The target is a LysM-like peptidoglycan-binding domain-containing protein from Gammaproteobacteria.

Target sequence: HFSSVVDTPKVSPSETTQGNWQSYQVQTGKTLAQLFRDNNLPVNDVFAMAQVEGSDKPLSNLKAGQEVKIMLDAQGAVTALAIETPENTEVLFSRQNDGSYRREH

Starting minibinder: SDEIEELLEKAEDVVEKIASGMDDDDAEEIVEEFVEFLRAIKSGLTKEKFIEKMIDFFGIIFPDENGYKEEFKKAFKKN

Co-folded model of the target and the binder:
């Protein structure tokens, strides 16, 4: 047994420690900003994504019961947000290094 | 300009009034962050572009089902 030999450096692989997806449900009568606030997530990230959400406005048109997936890094900061449209396409926003967002699709 | 500052003060008053009618414990905090966001983007915008952006972002902080967005829009049509 090699249980006494622990080679777990503080630096973990990016994909296993940088991001994890958390799933949230949109409550009846609530908006994305309220969802963020209710879950102690920064509402400023919502505003940053809204600047690039596009004319179909998927963030402004969320419906009760719709699933919102939010990626958090090891520090608890939002790095991405994903939702699935009624047409079974994914809307994805990614946080850029300067703190702004880009809509991926 | 003084016109955009007046609009921002009016927007704050209107969204606070709307928020006070909501059953949401975090509504005031969301209003504060919304107003700070509007203040950060006001530079470089015309009065009408600023109003347009305020209305666009309003739908992200308050549900559209209760007519809140139309109430907000109405407050700025006569400016």
């Amino acid at each position: 047994h090699f249980s006494s030999v622990v080679d777990t450096p503080k630096v973990s692989p990016s994909e296993t420690t940088q991001g994890n997806w958390q799933s949230y449900q949109v409550q009846t009568g609530k908006t994305l900003a309220q969802l963020f606030r209710d879950n102690n997530l920064p509402v400023n990230d919502v505003f940053a994504m809204a600047q690039v959400e596009g004319s179909d406005k998927p963030l402004s048109n969320l419906k009760a019961g719709q699933e919102v997936k939010i990626m958090l890094d090891a520090q608890g900061a939002v790095t991405a947000l994903a939702i699935e449209t009624p047409e079974n396409t994914e809307v994805l926003f990614s946080r850029q290094n300067d703190g702004s967002y880009r809509r991926e699709h | 300009s003084d016109e955009i500052e007046e609009l921002l003060e009016k927007a704050e008053d209107v969204v606070e009034k709307i928020a006070s009618g909501m059953d949401d414990d975090d509504a005031e905090e969301i209003v504060e962050e919304f107003v700070e966001f509007l203040r950060a983007i006001k530079s470089g915008l015309t009065k009408e572009k600023f109003i347009e952006k305020m209305i666009d972002f309003f739908g992200i902080i308050f549900p559209d089902e209760n007519g809140y967005k139309e109430e907000f829009k109405k407050a700025f049509k006569k400016n």

None of these binders has been made or tested, so every structure and outcome is a computed prediction.

We begin with p.Ile60Thr, which leaves predicted affinity about the same. In the binder's third helix, Ile60 hydrogen-bonds through its backbone to target Thr31 and Ala33. Threonine keeps those bonds but gives up packing against target Ala50 and Ser60, so the backbone may matter more here than the side chain. The starting design remains the parent.

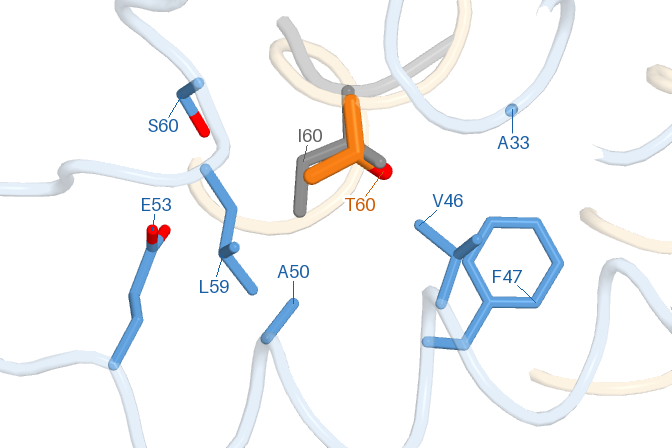
Replacement p.Ile60Thr near target Ala33, Val46, Ala50 and Ser60, with the old side chain gray, the new one orange and target residues blue. Throughout, dashed lines are the polar contacts of just the one model drawn; the description keeps to bonds found in a majority of the models.

The candidate p.Ile61Val/p.Pro63Phe is predicted to destabilize the complex greatly. In the parent, Ile61 rests against target Ala33 and Phe47, and Pro63, in the following loop, against target Gly29 and Thr31. The candidate cannot be placed reliably on the target, and we cannot yet separate the two replacements.

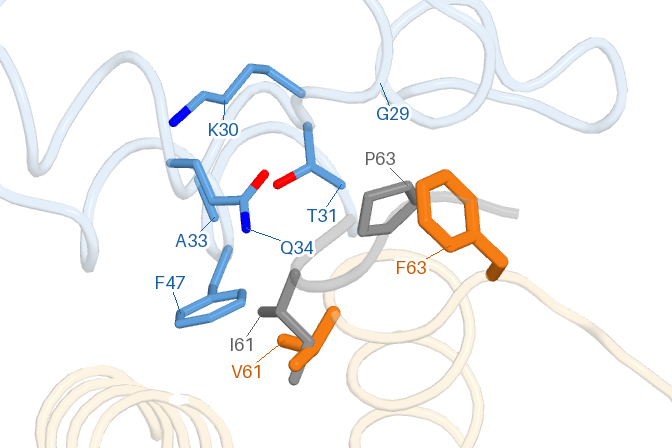
Replacements p.Ile61Val/p.Pro63Phe near target Gly29, Thr31, Ala33 and Phe47.

With p.Asp26Trp, predicted affinity is higher. This loop aspartate lay against target Arg37, but also near the like charge of target Asp38. Tryptophan removes that repulsion and spreads across target Ala33, Gln34 and Arg37, while binder Asp24 takes over from Glu29 in forming a salt bridge to the arginine. A broad, uncharged ring seems to suit this patch, and the candidate becomes the parent.

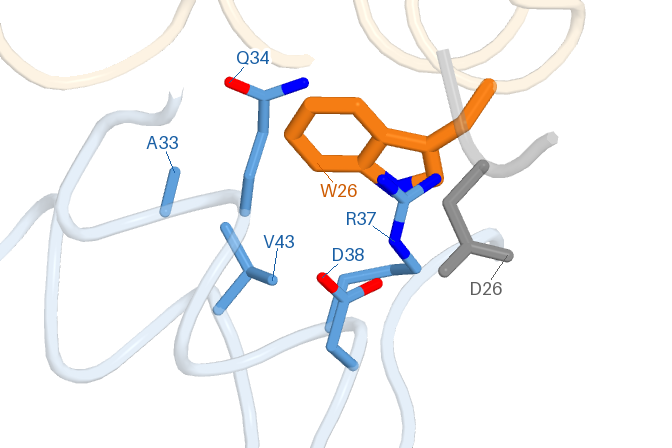
Replacement p.Asp26Trp near target Ala33, Gln34, Arg37 and Asp38.

Next, p.Trp26Tyr/p.Phe57Val is predicted to stabilize the complex. Tyrosine covers the same target residues as tryptophan. In the third helix, Phe57 touched target Ala50, whereas valine touches target Phe47, and binder Lys53 gains a hydrogen bond to the Ala50 backbone. The smaller residue may let the helix settle, though neither replacement can be credited alone. Both are carried forward.

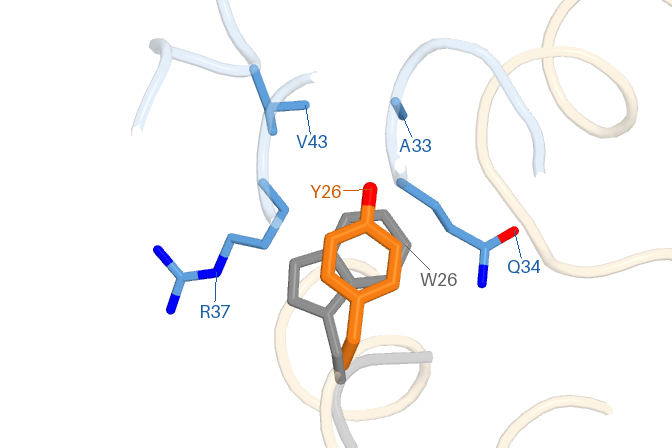
Replacement p.Trp26Tyr near target Ala33, Gln34 and Arg37.

For p.Tyr26Asn, predicted affinity is much lower. Asparagine still reaches target Arg37 and adds a hydrogen bond to target Asp38, but no longer covers Ala33 and Gln34. Binder Lys53 also loses its bond to target Ala50. A small polar group apparently cannot make up for the ring, so tyrosine stays.

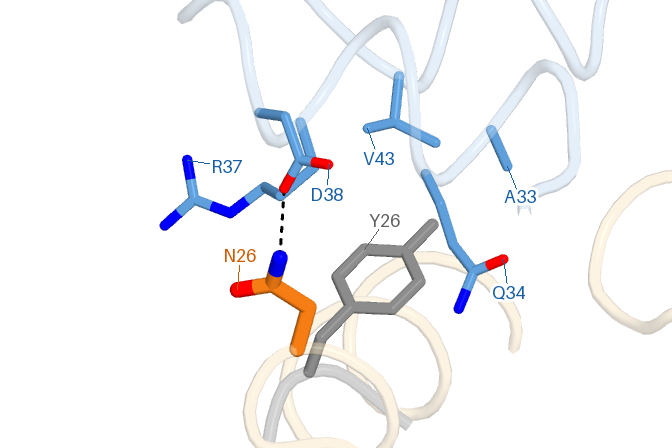
Replacement p.Tyr26Asn near target Ala33, Gln34, Arg37 and Asp38.

The replacement p.Lys53Arg, in the third helix, is predicted to stabilize the complex. Lysine hydrogen-bonded to the backbone of target Ala50 and Gln51. Arginine keeps the Ala50 bond, lies against target Glu53 and forms a salt bridge with it, while binder Asp56 is no longer close to that like charge. The broad guanidinium group plausibly serves backbone and carboxylate at once. This is our new parent.

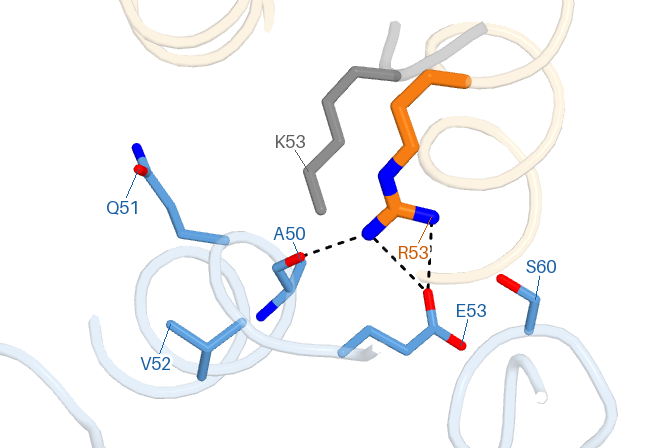
Replacement p.Lys53Arg near target Ala50, Gln51 and Glu53.

Predicted affinity is essentially unchanged by p.Glu33Leu. In the second helix, glutamate already leans on target Phe47, and leucine does likewise while also touching target Asn44. Extra hydrophobicity seems to buy little here, and the parent stands.

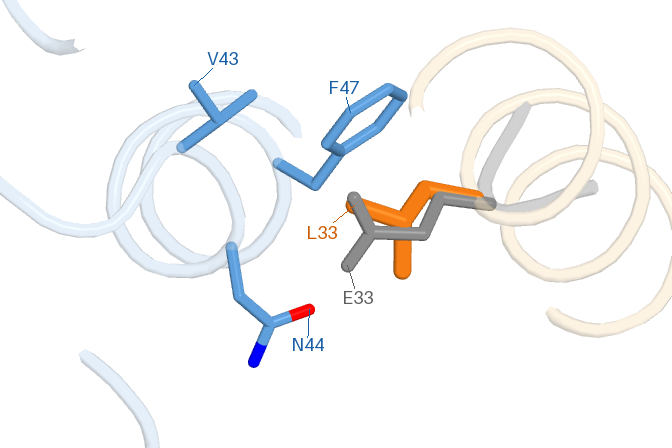
Replacement p.Glu33Leu near target Asn44 and Phe47.

Now take p.Phe50Leu/p.Asp56Ser, which is predicted to destabilize the complex severely. Both lie in the third helix, where position 50 has no lasting target contact with either side chain. Serine trades the salt bridge from Asp56 to target Lys57 for a hydrogen bond to target Glu53, and binder Arg53 loses its bonds to Glu53 and Ala50. The broken charge network is a likely cause, but Phe50 could also be supporting the binder's fold.

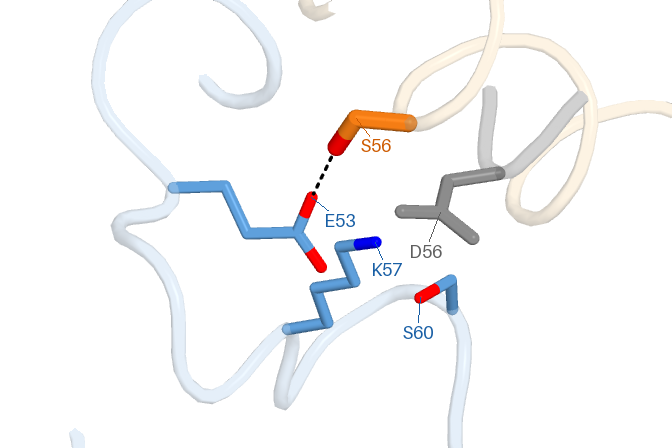
Replacement p.Asp56Ser near target Glu53 and Lys57.

The pair p.Leu45Tyr/p.Ile61Val makes no real difference to predicted affinity. Loop position 45 stays clear of the target. Valine at 61 keeps contact with target Ala33 and Phe47, though it loses Val46 and the backbone bond to Thr31. Since valine is tolerated here, suspicion for the earlier double replacement shifts toward Phe63, albeit in a different parent. Neither replacement is kept.

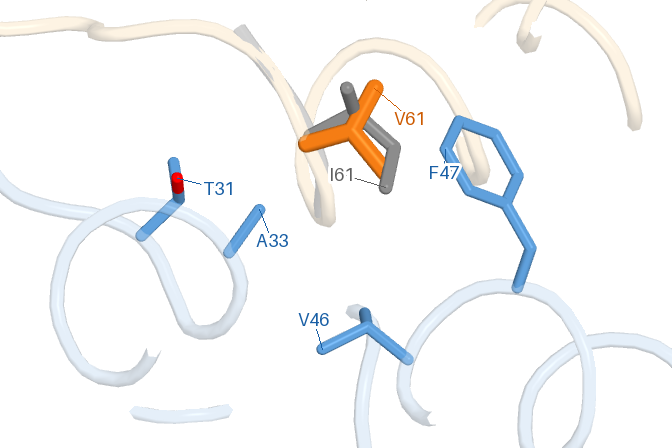
Replacement p.Ile61Val near target Thr31, Ala33, Val46 and Phe47.

With p.Phe37Tyr, predicted affinity is lower. From the second helix, Phe37 nestles against target Phe47, Ala50 and Gln51, and tyrosine loses the Ala50 contact. Its hydroxyl may be awkward to accommodate on this largely nonpolar patch.

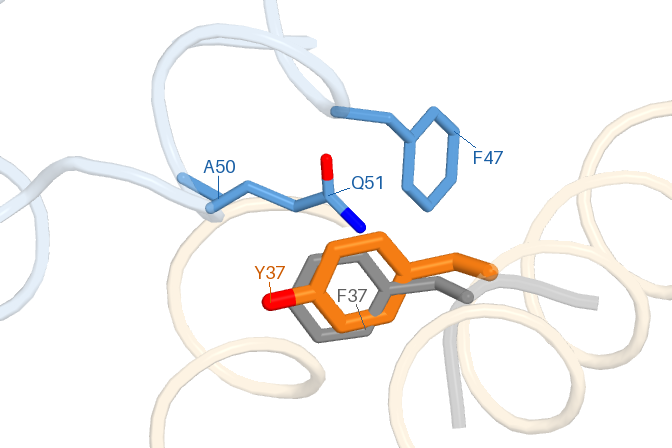
Replacement p.Phe37Tyr near target Phe47, Ala50 and Gln51.

The loop candidate p.Phe62Asn/p.Pro63Val is predicted to destabilize the complex greatly. Position 62 only grazes target Thr31, before and after. Pro63 lay against target Gln34, whereas valine lies against target Gly29, Lys30 and Thr31, and the salt bridges from binder Asp24 and Glu52 disappear. Losing the rigid proline or the bulky phenylalanine could each reshape the loop.

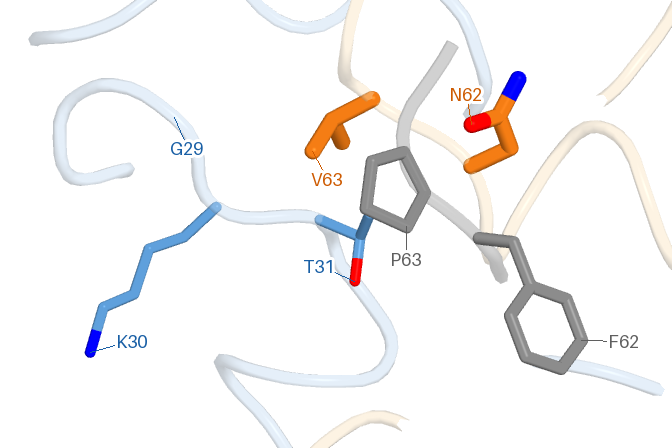
Replacements p.Phe62Asn/p.Pro63Val near target Gly29, Lys30 and Thr31, with the old binder laid onto the new pose.

Adding one methylene through p.Val57Ile lowers predicted affinity. Both side chains merely brush target Ala50, so the contacts do not explain the result. We keep valine.

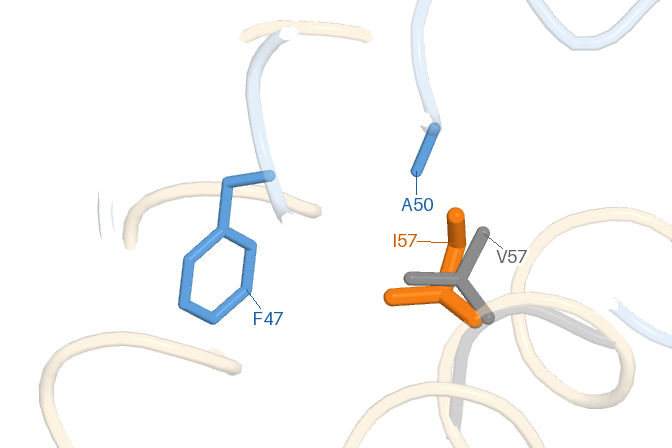
Replacement p.Val57Ile near target Phe47 and Ala50.

For p.Phe37Glu, predicted affinity is far lower, and no reliable binding arrangement emerges. A carboxylate replaces the ring that covered target Phe47, Ala50 and Gln51. Together with the tyrosine result, this suggests that the patch prefers a wholly nonpolar partner.

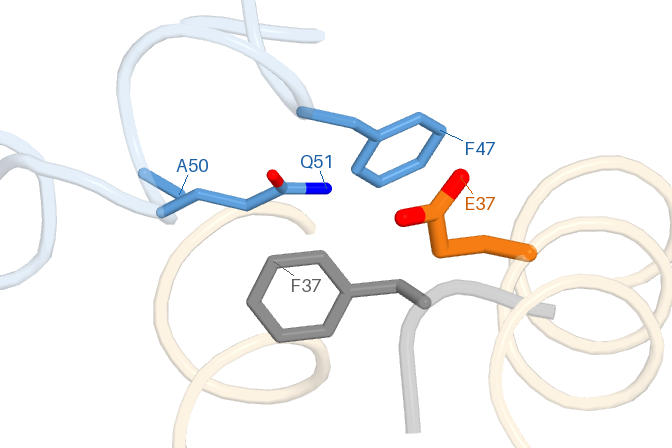
Replacement p.Phe37Glu near target Phe47, Ala50 and Gln51.

The replacement p.Ala27Met is predicted to destabilize the complex sharply. Neither residue at this second-helix position makes a lasting target contact, so the interface offers no explanation. Perhaps methionine crowds the binder's own structure beside Tyr26.

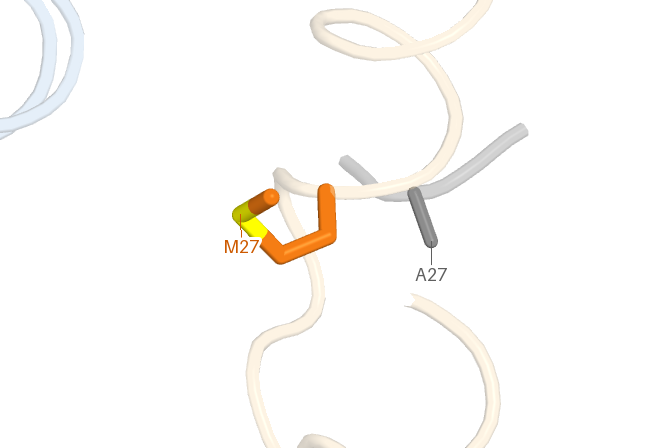
Replacement p.Ala27Met, with no target residue close enough to be drawn.

With p.Asp56Tyr, predicted affinity is much lower. Aspartate lay against target Lys57 and paired with its charge, whereas the tyrosine candidate has no dependable pose. As with serine, the negative charge is gone, which supports the inference that this salt bridge matters, although bulk may contribute too.

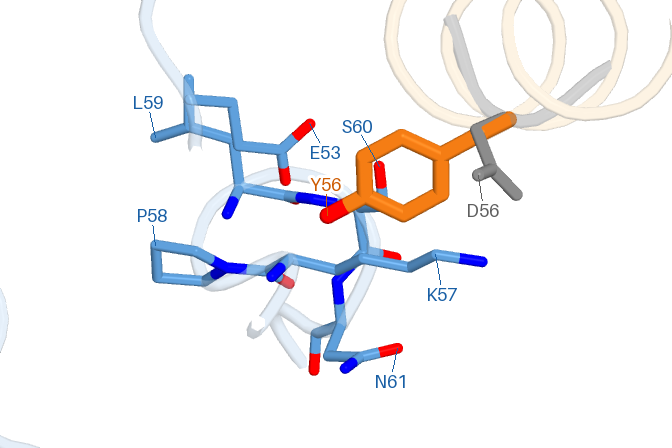
Replacement p.Asp56Tyr near target Glu53, Lys57 and Ser60, with the variant laid onto the parent's pose.

On its own, p.Leu45Tyr leaves predicted affinity about where it was. The residue again stays off the target, and a new backbone hydrogen bond between binder Asp64 and target Gly29 brings no evident benefit. This also suggests that Tyr45 was not masking a cost of Val61 earlier. The parent is unchanged.

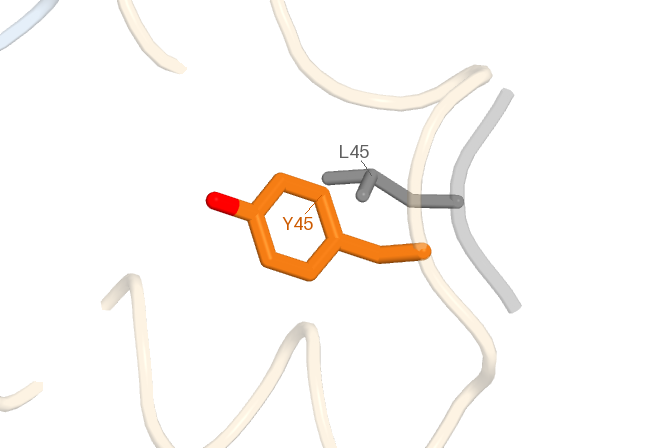
Replacement p.Leu45Tyr, with no target residue close enough to be drawn.

The combination p.Phe37Tyr/p.Ile61Val is predicted to destabilize the complex. Valine again loses target Val46 and the bond to Thr31, while binder Tyr26 gains hydrogen bonds to the backbone of target Ala33 and Gln34. The outcome resembles that of Tyr37 alone, which points to tyrosine. Here it keeps its contact with target Ala50, so the hydroxyl is a more consistent explanation than lost packing.

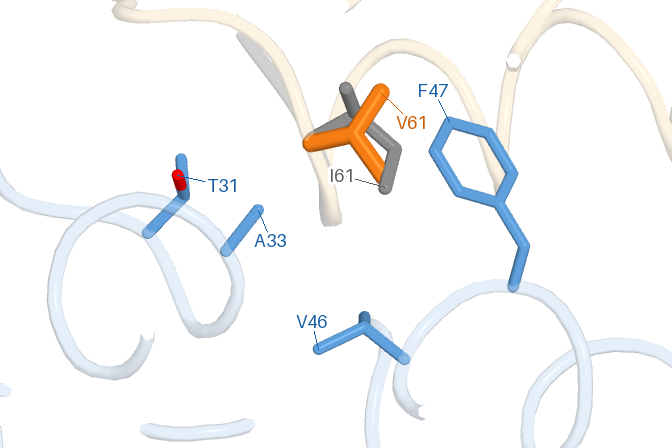
Replacement p.Ile61Val near target Thr31, Ala33, Val46 and Phe47.

Predicted affinity is far lower with p.Pro63Gly. Proline's contact with target Gln34 gives way to a faint touch on Thr31, and binder Ile60 loses its backbone hydrogen bonds to target Thr31, Leu32 and Ala33. Proline probably holds the end of the helix in position for those bonds, a reading that fits the phenylalanine and valine candidates as well.

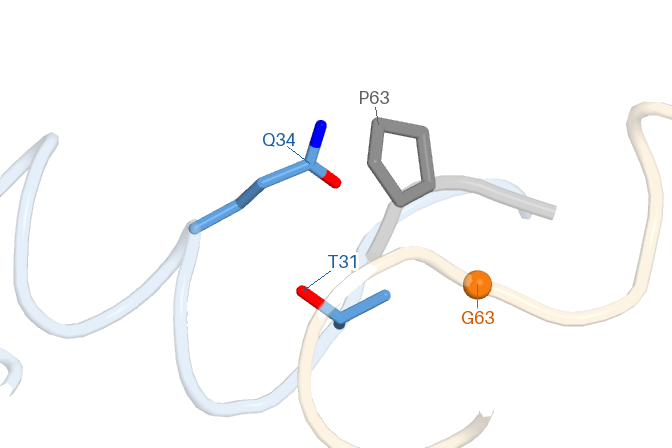
Replacement p.Pro63Gly near target Thr31 and Gln34.

The candidate p.Tyr26Asn/p.Ile61Val is predicted to destabilize the complex greatly. Asparagine still touches target Arg37, but that arginine's salt bridge passes from binder Asp24 to Glu29. Valine loses target Val46, and binder Phe34 and Phe37 lose contact with target Phe47 and Ala50, respectively. Asn26 alone was similarly costly, so the missing ring is the likelier cause.

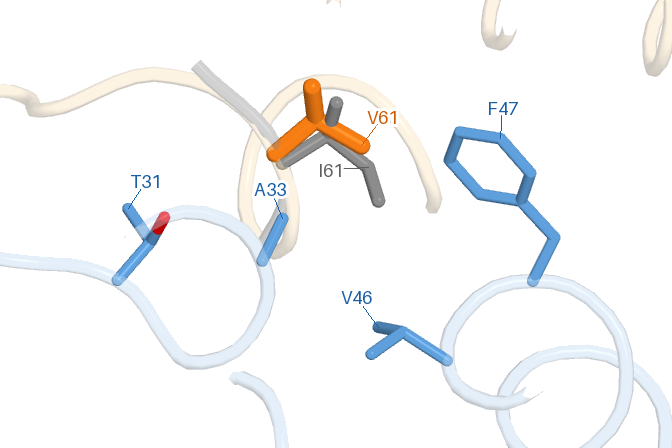
Replacement p.Ile61Val near target Thr31, Ala33, Val46 and Phe47.

The best design overall is therefore the parent carrying p.Asp26Tyr/p.Lys53Arg/p.Phe57Val. Its interface is modelled with confidence, and its predicted affinity is far higher than that of the starting design.

Final minibinder: SDEIEELLEKAEDVVEKIASGMDDDYAEEIVEEFVEFLRAIKSGLTKEKFIERMIDVFGIIFPDENGYKEEFKKAFKKN

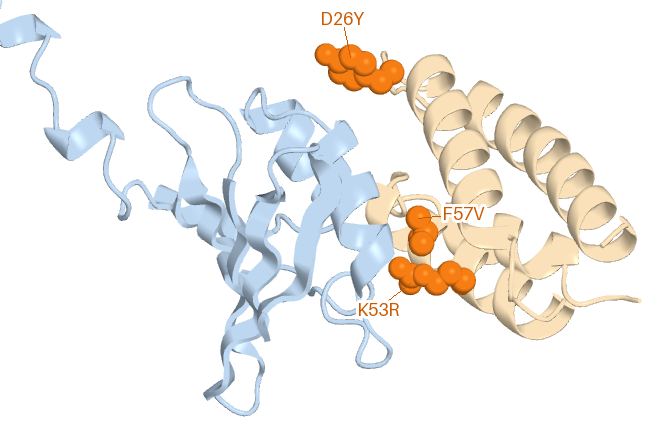
The final complex, with the target pale blue, the binder pale orange and side chains that differ from the start as orange spheres.

So what does this target want? The predictions favor a nonpolar cover for target Phe47 and its neighbors, supplied by binder Phe34, Phe37 and Ile61. Position 37 does best as phenylalanine, while 61 tolerates valine. At binder position 26, they favor an aromatic ring against target Arg37, with Asp24 nearby to pair with its charge. Along the third helix, they favor complementary charges: Arg53 for target Glu53, and Glu52 and Asp56 for target Lys57. They also favor backbone hydrogen bonds from binder position 60 to target Thr31, Leu32 and Ala33, apparently supported by Pro63.

The things to avoid are a hydroxyl or negative charge at binder position 37, a small polar residue at 26, and loss of Asp56 or Pro63. Valine at 57 and alanine at 27 are best left small, although neither makes much contact with the target.